Designing an antibody Fv against a Burkholderiales transcriptional regulator

The target is a transcriptional regulator from Burkholderiales, or possibly one domain of it.

Target sequence: MKVGIATVEKYKARTMAIARGEYVPSADEPKAWFRSLETLAQVLSAKNRALLALIAETNPASLNELVEKAGRAKSNLSRTLRTMESYGLVHFEEGHRREIAPRVTYSGVELEMTFQ

The binder is an antibody Fv, with its heavy and light chains each numbered sequentially.

Starting binder: VH: DVQLQESGPSLVKPSQTLSLTCSVTGDSFDLKTWSWIRKFPGNRLEYMGYVNLAGNPYYNPSLKSRISITRDTSKNQYYLDLNSVTTEDTATYYCANNPLSYWGQGTLVTVSA VL: DIVLTQSPATLSVTPGNSVSLSCRASQSEFSMSHWYQQKSHESPRLLIKYADELHSGIPSRFRGRGRGTRFRLSINSVETEDFGMYFCQQTNLIVSTFGGGTKLEIK

Backbone model:
């Protein structure tokens, strides 16, 4: 998944230009934008990357199976998974007995960033 | 600093497709899925579904056979399509982010012959 | 599927008194709960997220609490601006449901 960094001011200008029809983003542009590397690092922290790797390696059959393997509180895991899903890093599949099975959507993240 | 604005027809005939647009401007960095919610006469809210930043949707099972929620990255817009409407689909339709901290103003859609 | 039951349907209160609104869910696994206010002619407004976290800009007289299947919204010293509809929402990451609402009205 391609992501990018932009200032708040630049991003606001971009959204307005898109809404006015003055700018048409290409399909190659980042799917998600962050205000800073620090914000990106919070989403892709070492703990969160370990969770994504665990999901990818074990393909849990349910959220309860992931809780058991991750050793994290259910409420903390629920918030983390919602955040990752909102970025499209995780999605959910309906498994056996209507259980919800988490899956990683991408094998990695590609940062697009310029210094200007 | 996020602004959401619904647009689309206010009157739709039965059996047609209801199509609404949510236009998003401002600081939408805050990492959110975009949801559609409707409020029926009598103050009942129904969560219809959402689309995430990667374009993956989730739909309320009660609507799954007739709903589509999509995004157009070229326009920073999010769409609701609801097929085969009946008078029971008359409601005020909102777009919102998740958790639902920013809401559009809502648009009343009436389904009648 | 999550079924939410809000009670009472209507709550009449004199300004200055405190109230508590109830929301009960049919299941609780991986659930996240939120509370919303909707005044006449306005869009819903998020008050409480994740059961007990006050949303930015919401007055501290609002307080959420609860775990599992039982959730409450408390309003200390109700003000005239607080009258309107209150909705709870619960989600298990995919399924999301609103309660039927509680109308808070002046006595």
């Amino acid at each position: 998944m391609k992501v990018g960094i932009a200032t708040v001011e630049k991003y606001k200008a971009r959204t307005m230009a898109i809404a006015r029809g003055e700018y048409v983003p290409s399909a190659d542009e980042p799917k998600a934008w962050f205000r800073s590397l620090e914000t990106l690092a919070q989403v892709l922290s070492a703990k969160n990357r370990a969770l994504l790797a665990l999901i990818a390696e074990t393909n849990p059959a349910s959220l309860n199976e992931l809780v058991e393997k991750a050793g994290r509180a259910k409420s903390n895991l629920s918030r983390t998974l919602r955040t990752m899903e909102s970025y499209g890093l995780v999605h959910f599949e309906e498994g056996h007995r209507r259980e919800i099975a988490p899956r990683v959507t991408y094998s990695g993240v590609e940062l697009e960033m310029t210094f200007q | 600093d996020v602004q959401l604005q619904e647009s689309g027809p206010s009157l739709v005939k039965p059996s047609q497709t209801l199509s609404l647009t949510c236009s998003v401007t401002g600081d939408s960095f805050d990492l959110k899925t975009w949801s559609w919610i409707r409020k029926f006469p009598g103050n009942r809210l129904e969560y219809m579904g959402y689309v995430n930043l990667a374009g993956n949707p989730y739909y309320n099972p009660s609507l799954k056979s007739r709903i589509s929620i999509t995004r157009d990255t070229s326009k920073n817009q999010y769409y609701l399509d609801l097929n085969s409407v009946t008078t029971e689909d008359t409601a005020t339709y909102y777009c919102a982010n998740n958790p639902l901290s920013y809401w559009g103003q809502g648009t009343l859609v009436t389904v009648s012959a | 599927d999550i079924v939410l039951t809000q009670s009472p349907a209507t709550l009449s209160v004199t300004p200055g008194n405190s109230v508590s609104l109830s929301c009960r869910a049919s299941q609780s696994e991986f659930s996240m709960s939120h509370w919303y206010q909707q005044k006449s002619h306005e869009s819903p407004r998020l008050l409480i997220k994740y059961a007990d976290e006050l949303h930015s800009g919401i007055p501290s007289r609002f307080r959420g609490r609860g775990r599992g299947t039982r959730f409450r919204l408390s309003i200390n010293s109700v003000e005239t601006e607080d009258f309107g509809m209150y909705f709870c929402q619960q989600t298990n990451l995919i399924v999301s449901t609103f309660g039927g609402g509680t109308k808070l009205e002046i006595k």

The site includes a largely hydrophobic patch around target V8, Y11 and W33, a helical stretch from K74 to Y87, and strand residues such as F92 and I100. Initially, the heavy chain covers the patch and target E85 and S86, while the light chain faces K74, R79, R82 and the strands. All structures and binding outcomes here are computed from models, not measured. Each design is compared with the reference, the best so far, beginning with the starting binder.

What happens with heavy Y50P and N98T, in CDR-H2 and CDR-H3, plus light Y50F in CDR-L2? Result: predicted binding is about unchanged, and the reference stays. The pose, however, is different. Heavy Y50 hydrogen-bonds to target R82 and E85, whereas proline only grazes A19. Heavy position 98 moves from near R82 to A19 and R20, and light position 50 from R79 to K12, T15 and M16. Such a relocation says little about any single change.

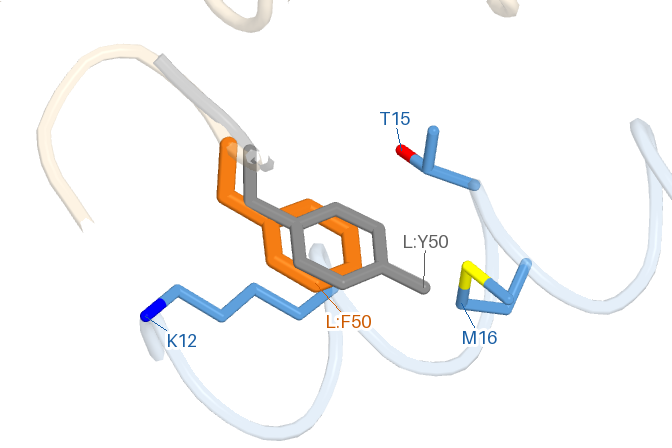
Light Y50F by target K12, T15 and M16, with the old binder overlaid on the new pose; old side chains are gray, new ones orange and target residues blue. The close-ups each come from a single predicted structure, whose polar contacts are dashed; some don't hold up in repeat predictions, and the text doesn't count them.

How do heavy G26H and F29I in CDR-H1 fare with light L93D in CDR-L3? Result: the design is predicted to bind far worse, and no reliable pose emerges. In the reference, heavy G26 skims target K12, heavy F29 nestles among V8, Y11 and W33, and light L93 lies against L63 and F92. Losing the ring or putting charge on a nonpolar surface could each be costly.

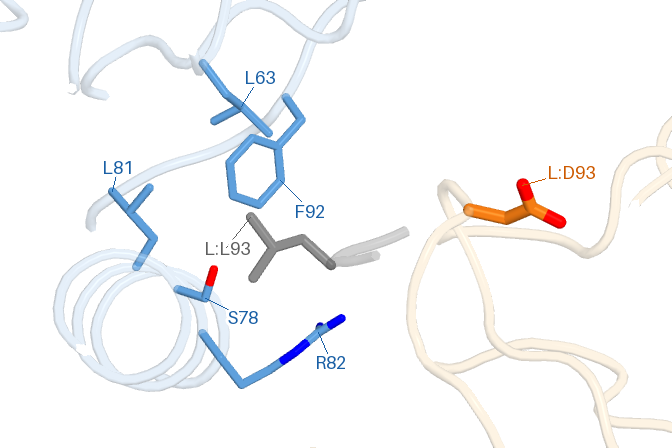
Light L93D, overlaid on the earlier pose, by target L63, S78, L81, R82 and F92.

What does heavy A54V do in CDR-H2? Result: it is predicted to be beneficial and becomes the reference. Alanine contacts target Y106, while valine rests against K31. The larger, branched side chain probably fills this spot better, although contacts with target V8 and R79 are lost elsewhere.

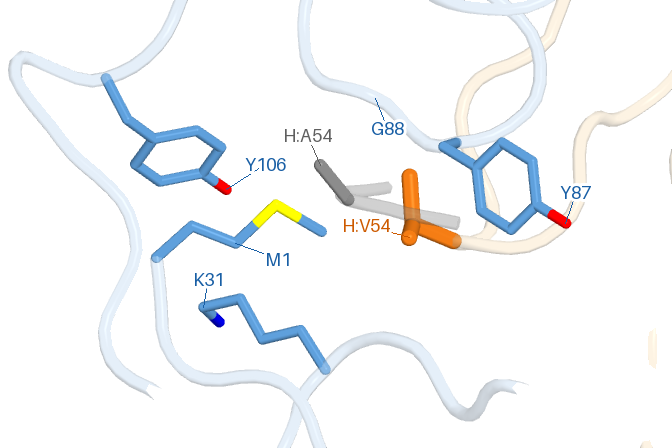
Heavy A54V among target M1, K31, Y87, G88 and Y106.

Does light Y50R in CDR-L2 make a difference? Result: it is predicted to be neutral and is not kept. Tyrosine leans on target R79, but arginine finds no lasting partner, and the salt bridge from light E53 to R79 disappears. Light M32 gains contact with R79, perhaps compensating.

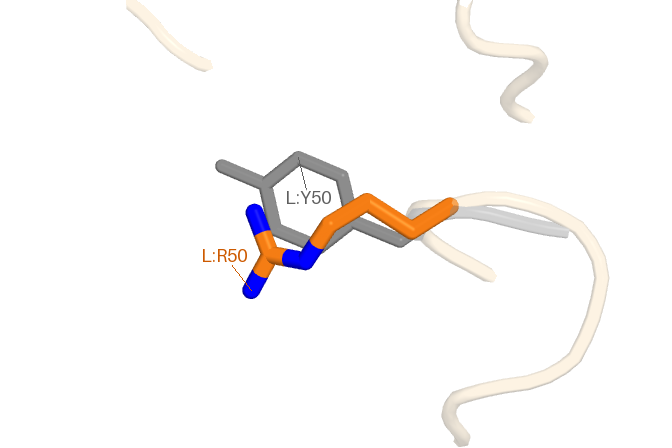
Light Y50R, with the old binder overlaid on the new pose and no target residue close enough to draw.

What about adding a hydroxyl in CDR-H1, with heavy F29Y? Result: predicted binding is essentially unchanged, so phenylalanine stays. Tyrosine keeps the ring's contacts with target V8, Y11, W33, F34 and R35 and adds hydrogen bonds to the A6 and F34 backbone. These may only repay the cost of removing water from the hydroxyl.

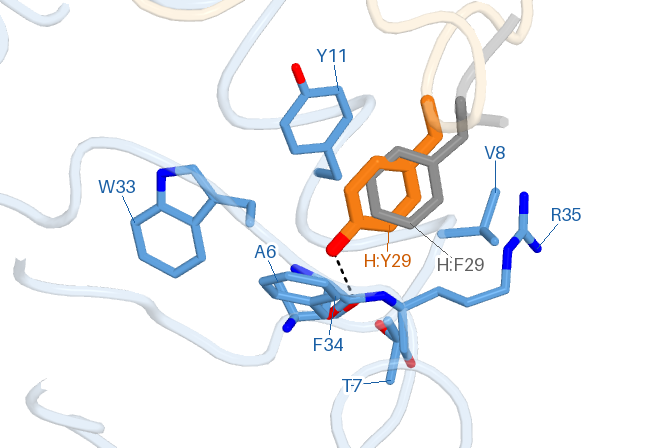
Heavy F29Y among target A6, T7, V8, Y11, W33, F34 and R35.

What follows from heavy D30I and T33V in CDR-H1, with light F30S in CDR-L1? Result: the design outperforms the reference in silico and replaces it. Heavy position 30 trades a salt bridge with target R35 for packing on Y11 and W33, and heavy L31 takes over from F29 against W33, F34 and R35. Heavy V33 loosens contact with S86, and light S30 gives up the ring's contacts around L63 and K74. Better nonpolar coverage of the patch is a plausible but unisolated cause.

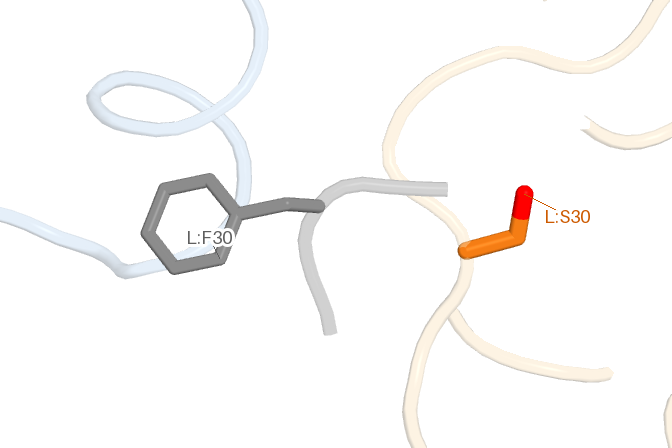
Light F30S, with the old binder overlaid on the new pose and no target residue near enough to show.

What if heavy L31F in CDR-H1 accompanies the reversions I30D and V54A? Result: predicted binding is greatly reduced, and the changes are dropped. Heavy F31 settles on target Y11 and W33, but D30 leaves them and only brushes R35. Alanine loses valine's packing on K31, A32 and G88. Both reversions remove nonpolar surface, which may explain the decline.

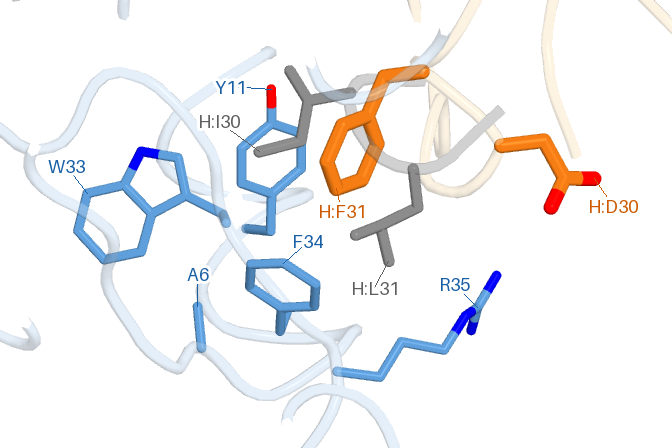
Heavy L31F and I30D near target A6, Y11, W33, F34 and R35.

How does the binder respond to heavy S28A in CDR-H1, heavy N52I in CDR-H2 and light S31D in CDR-L1? Result: it underperforms badly in silico, so the reference stands. Isoleucine still touches target E85 but cannot make asparagine's hydrogen bonds to its side chain and backbone, a likely cost. Heavy position 28 loses a faint contact with R35, and light position 31 eases off S75. The pose shifts, taking heavy I30 off Y11 and W33.

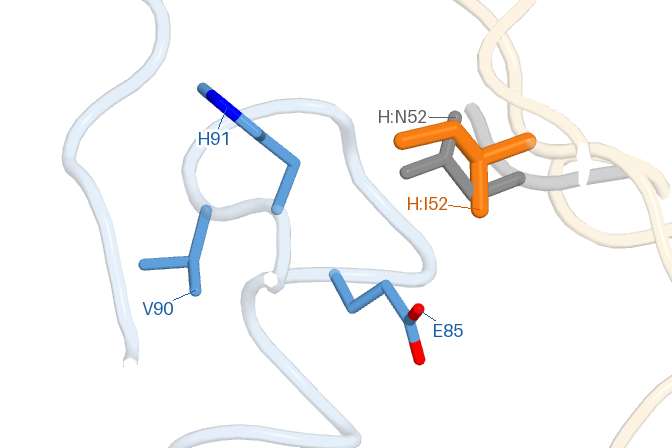
Heavy N52I by target E85, V90 and H91, with the old binder overlaid on the new pose.

What comes of heavy L31F together with L53Q and N56R in CDR-H2? Result: the design is predicted to bind better and becomes the reference. Heavy F31 keeps leucine's contacts with target W33, F34 and R35 and also reaches A6. Heavy Q53 preserves the backbone hydrogen bond to S86, and the long R56 reaches H91, where asparagine had no stable partner. Credit cannot be divided, but F31 evidently can work alongside I30 and V54.

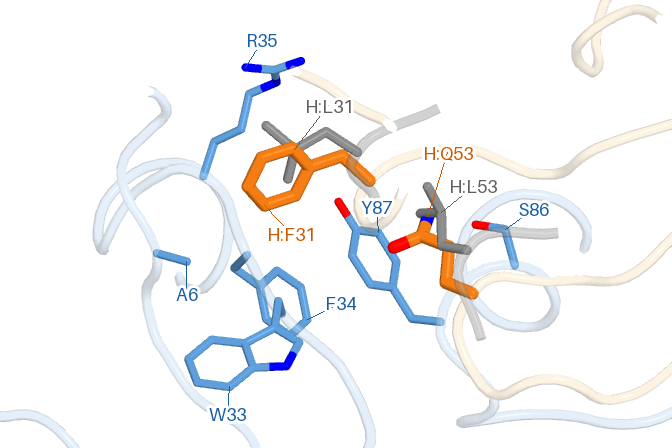
Heavy L31F and L53Q by target A6, W33, F34, R35, S86 and Y87.

Does reversing a charge in CDR-H1, with heavy K32E, matter? Result: it is predicted to be neutral, and lysine remains. Glutamate removes a like-charge pairing with target R35 but hardly touches that residue and forms no salt bridge. Solvent may screen the charges here.

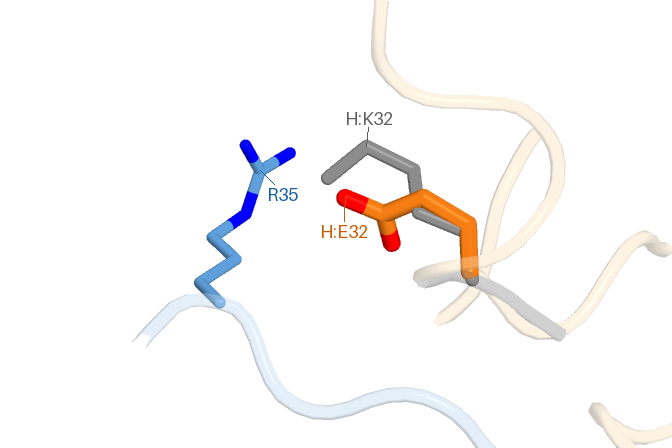
Heavy K32E near target R35.

What is the effect of heavy Y58K in CDR-H2 with light S30G and L93I, in CDR-L1 and CDR-L3? Result: the combination is predicted to be strongly deleterious and is discarded. Heavy Y58 lies against target E85, which lysine scarcely reaches despite its opposite charge. Light I93 keeps F92 and gains L63 and L81, but loses the backbone hydrogen bond to R82. Light position 30 stays marginal. The lost ring and hydrogen bond are both suspects.

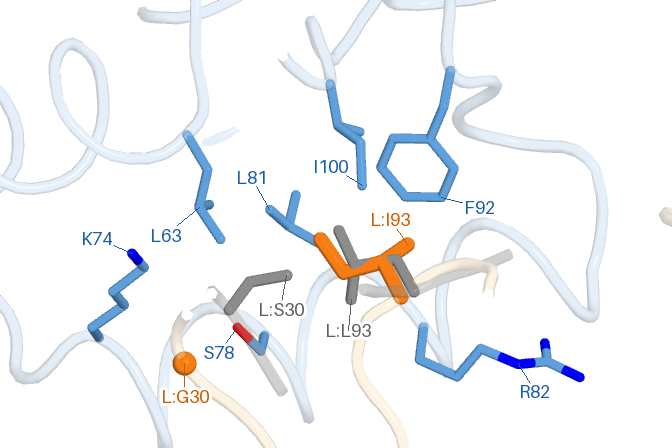
Light L93I and S30G near target L63, K74, S78, L81, R82, F92 and I100.

What does heavy P99E do in CDR-H3? Result: predicted binding is reduced, and the reference holds. Neither residue makes sustained target contact, and although heavy V54 loses touch with target A32, the contacts offer no clear explanation.

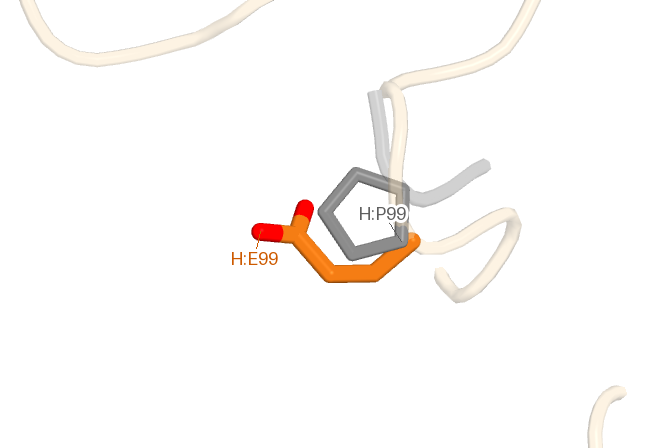
Heavy P99E, with no target residue within drawing range.

And heavy P99E paired with light S31D? Result: predicted binding is improved, and both enter the reference. Heavy E99 still has no steady partner, but light D31 hydrogen-bonds to target S75, where serine had no stable contact. Light M32 and N92 also engage target K74. Since P99E alone is deleterious in the models, S31D accounts for the gain in this background, perhaps because an acid suits this basic stretch. Its earlier appearance came with N52I and a shifted pose.

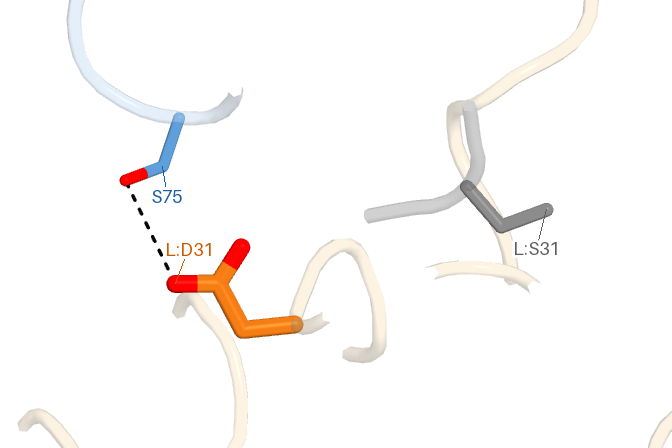
Light S31D by target S75, with the old binder overlaid on the new pose.

How does light I94M fare in CDR-L3? Result: it is predicted to bind worse, so isoleucine stays. Methionine keeps target F92 and I100 but loses E93, E94 and the backbone hydrogen bond to R82. The stiffer, branched isoleucine may hold the loop in place better.

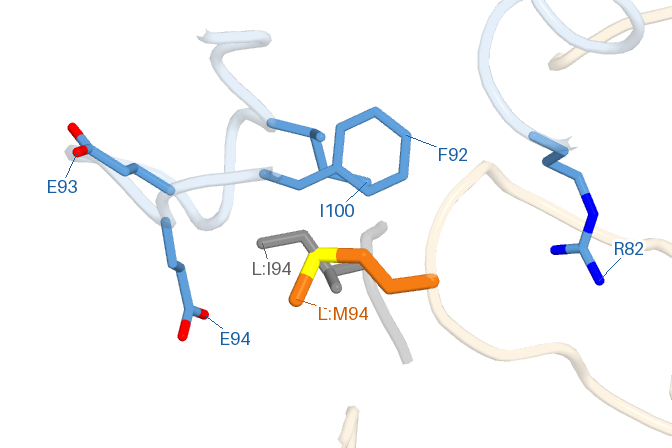
Light I94M by target R82, F92, E93, E94 and I100.

What happens with heavy Q53Y in CDR-H2 and light L93G in CDR-L3? Result: the pair underperforms in silico and is not adopted. Tyrosine retains the hydrogen bonds to the target W33 and S86 backbone and adds one to Y11, but loses Y87. Glycine keeps the backbone bond to R82 yet cannot pack on R98. Crowding by the ring or a looser CDR-L3 could be responsible.

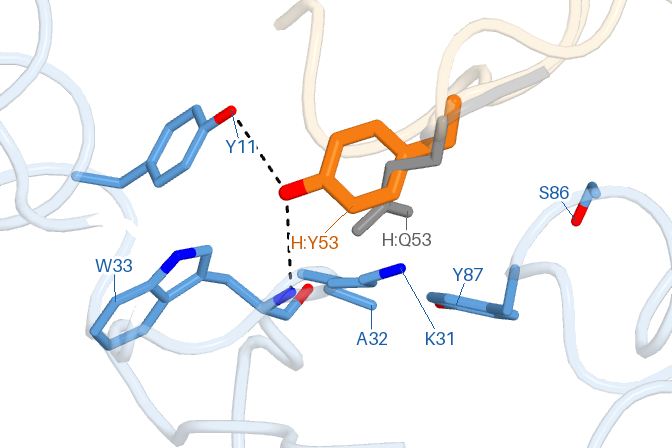
Heavy Q53Y among target Y11, K31, A32, W33, S86 and Y87.

The best design overall is the one that adds heavy P99E and light S31D, and it is predicted to bind far better than the start, with a confidently modelled interface. It also carries heavy D30I, L31F, T33V, L53Q, A54V and N56R, and light F30S.

Final binder: VH: DVQLQESGPSLVKPSQTLSLTCSVTGDSFIFKVWSWIRKFPGNRLEYMGYVNQVGRPYYNPSLKSRISITRDTSKNQYYLDLNSVTTEDTATYYCANNELSYWGQGTLVTVSA VL: DIVLTQSPATLSVTPGNSVSLSCRASQSESDMSHWYQQKSHESPRLLIKYADELHSGIPSRFRGRGRGTRFRLSINSVETEDFGMYFCQQTNLIVSTFGGGTKLEIK

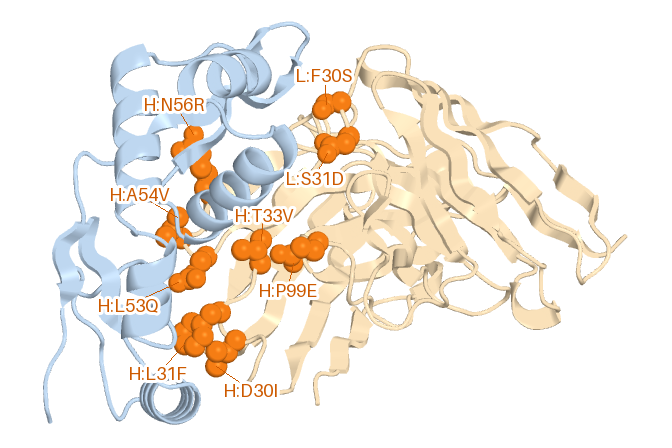
The final complex, with the target pale blue, the binder pale orange and side chains that differ from the start as orange spheres.

The predictions favor nonpolar side chains at heavy 30 and 31 over target V8, Y11 and W33, and valine over alanine at heavy 54. Around target E85 and S86, the best model uses hydrogen bonds from heavy Y50, N52 and Y58 and the backbone of Q53. On the light chain, the predictions favor aspartate at 31 beside target S75, and L93 and I94 packing on the strands while their backbone holds R82.

They argue against methionine at light 94 and against heavy P99E without light S31D. With less certainty, because these changes come in groups, they discourage aspartate or glycine at light 93 and removing heavy N52 or Y58. An extra hydroxyl at heavy 29 or a charge reversal at heavy 32 brings no predicted gain.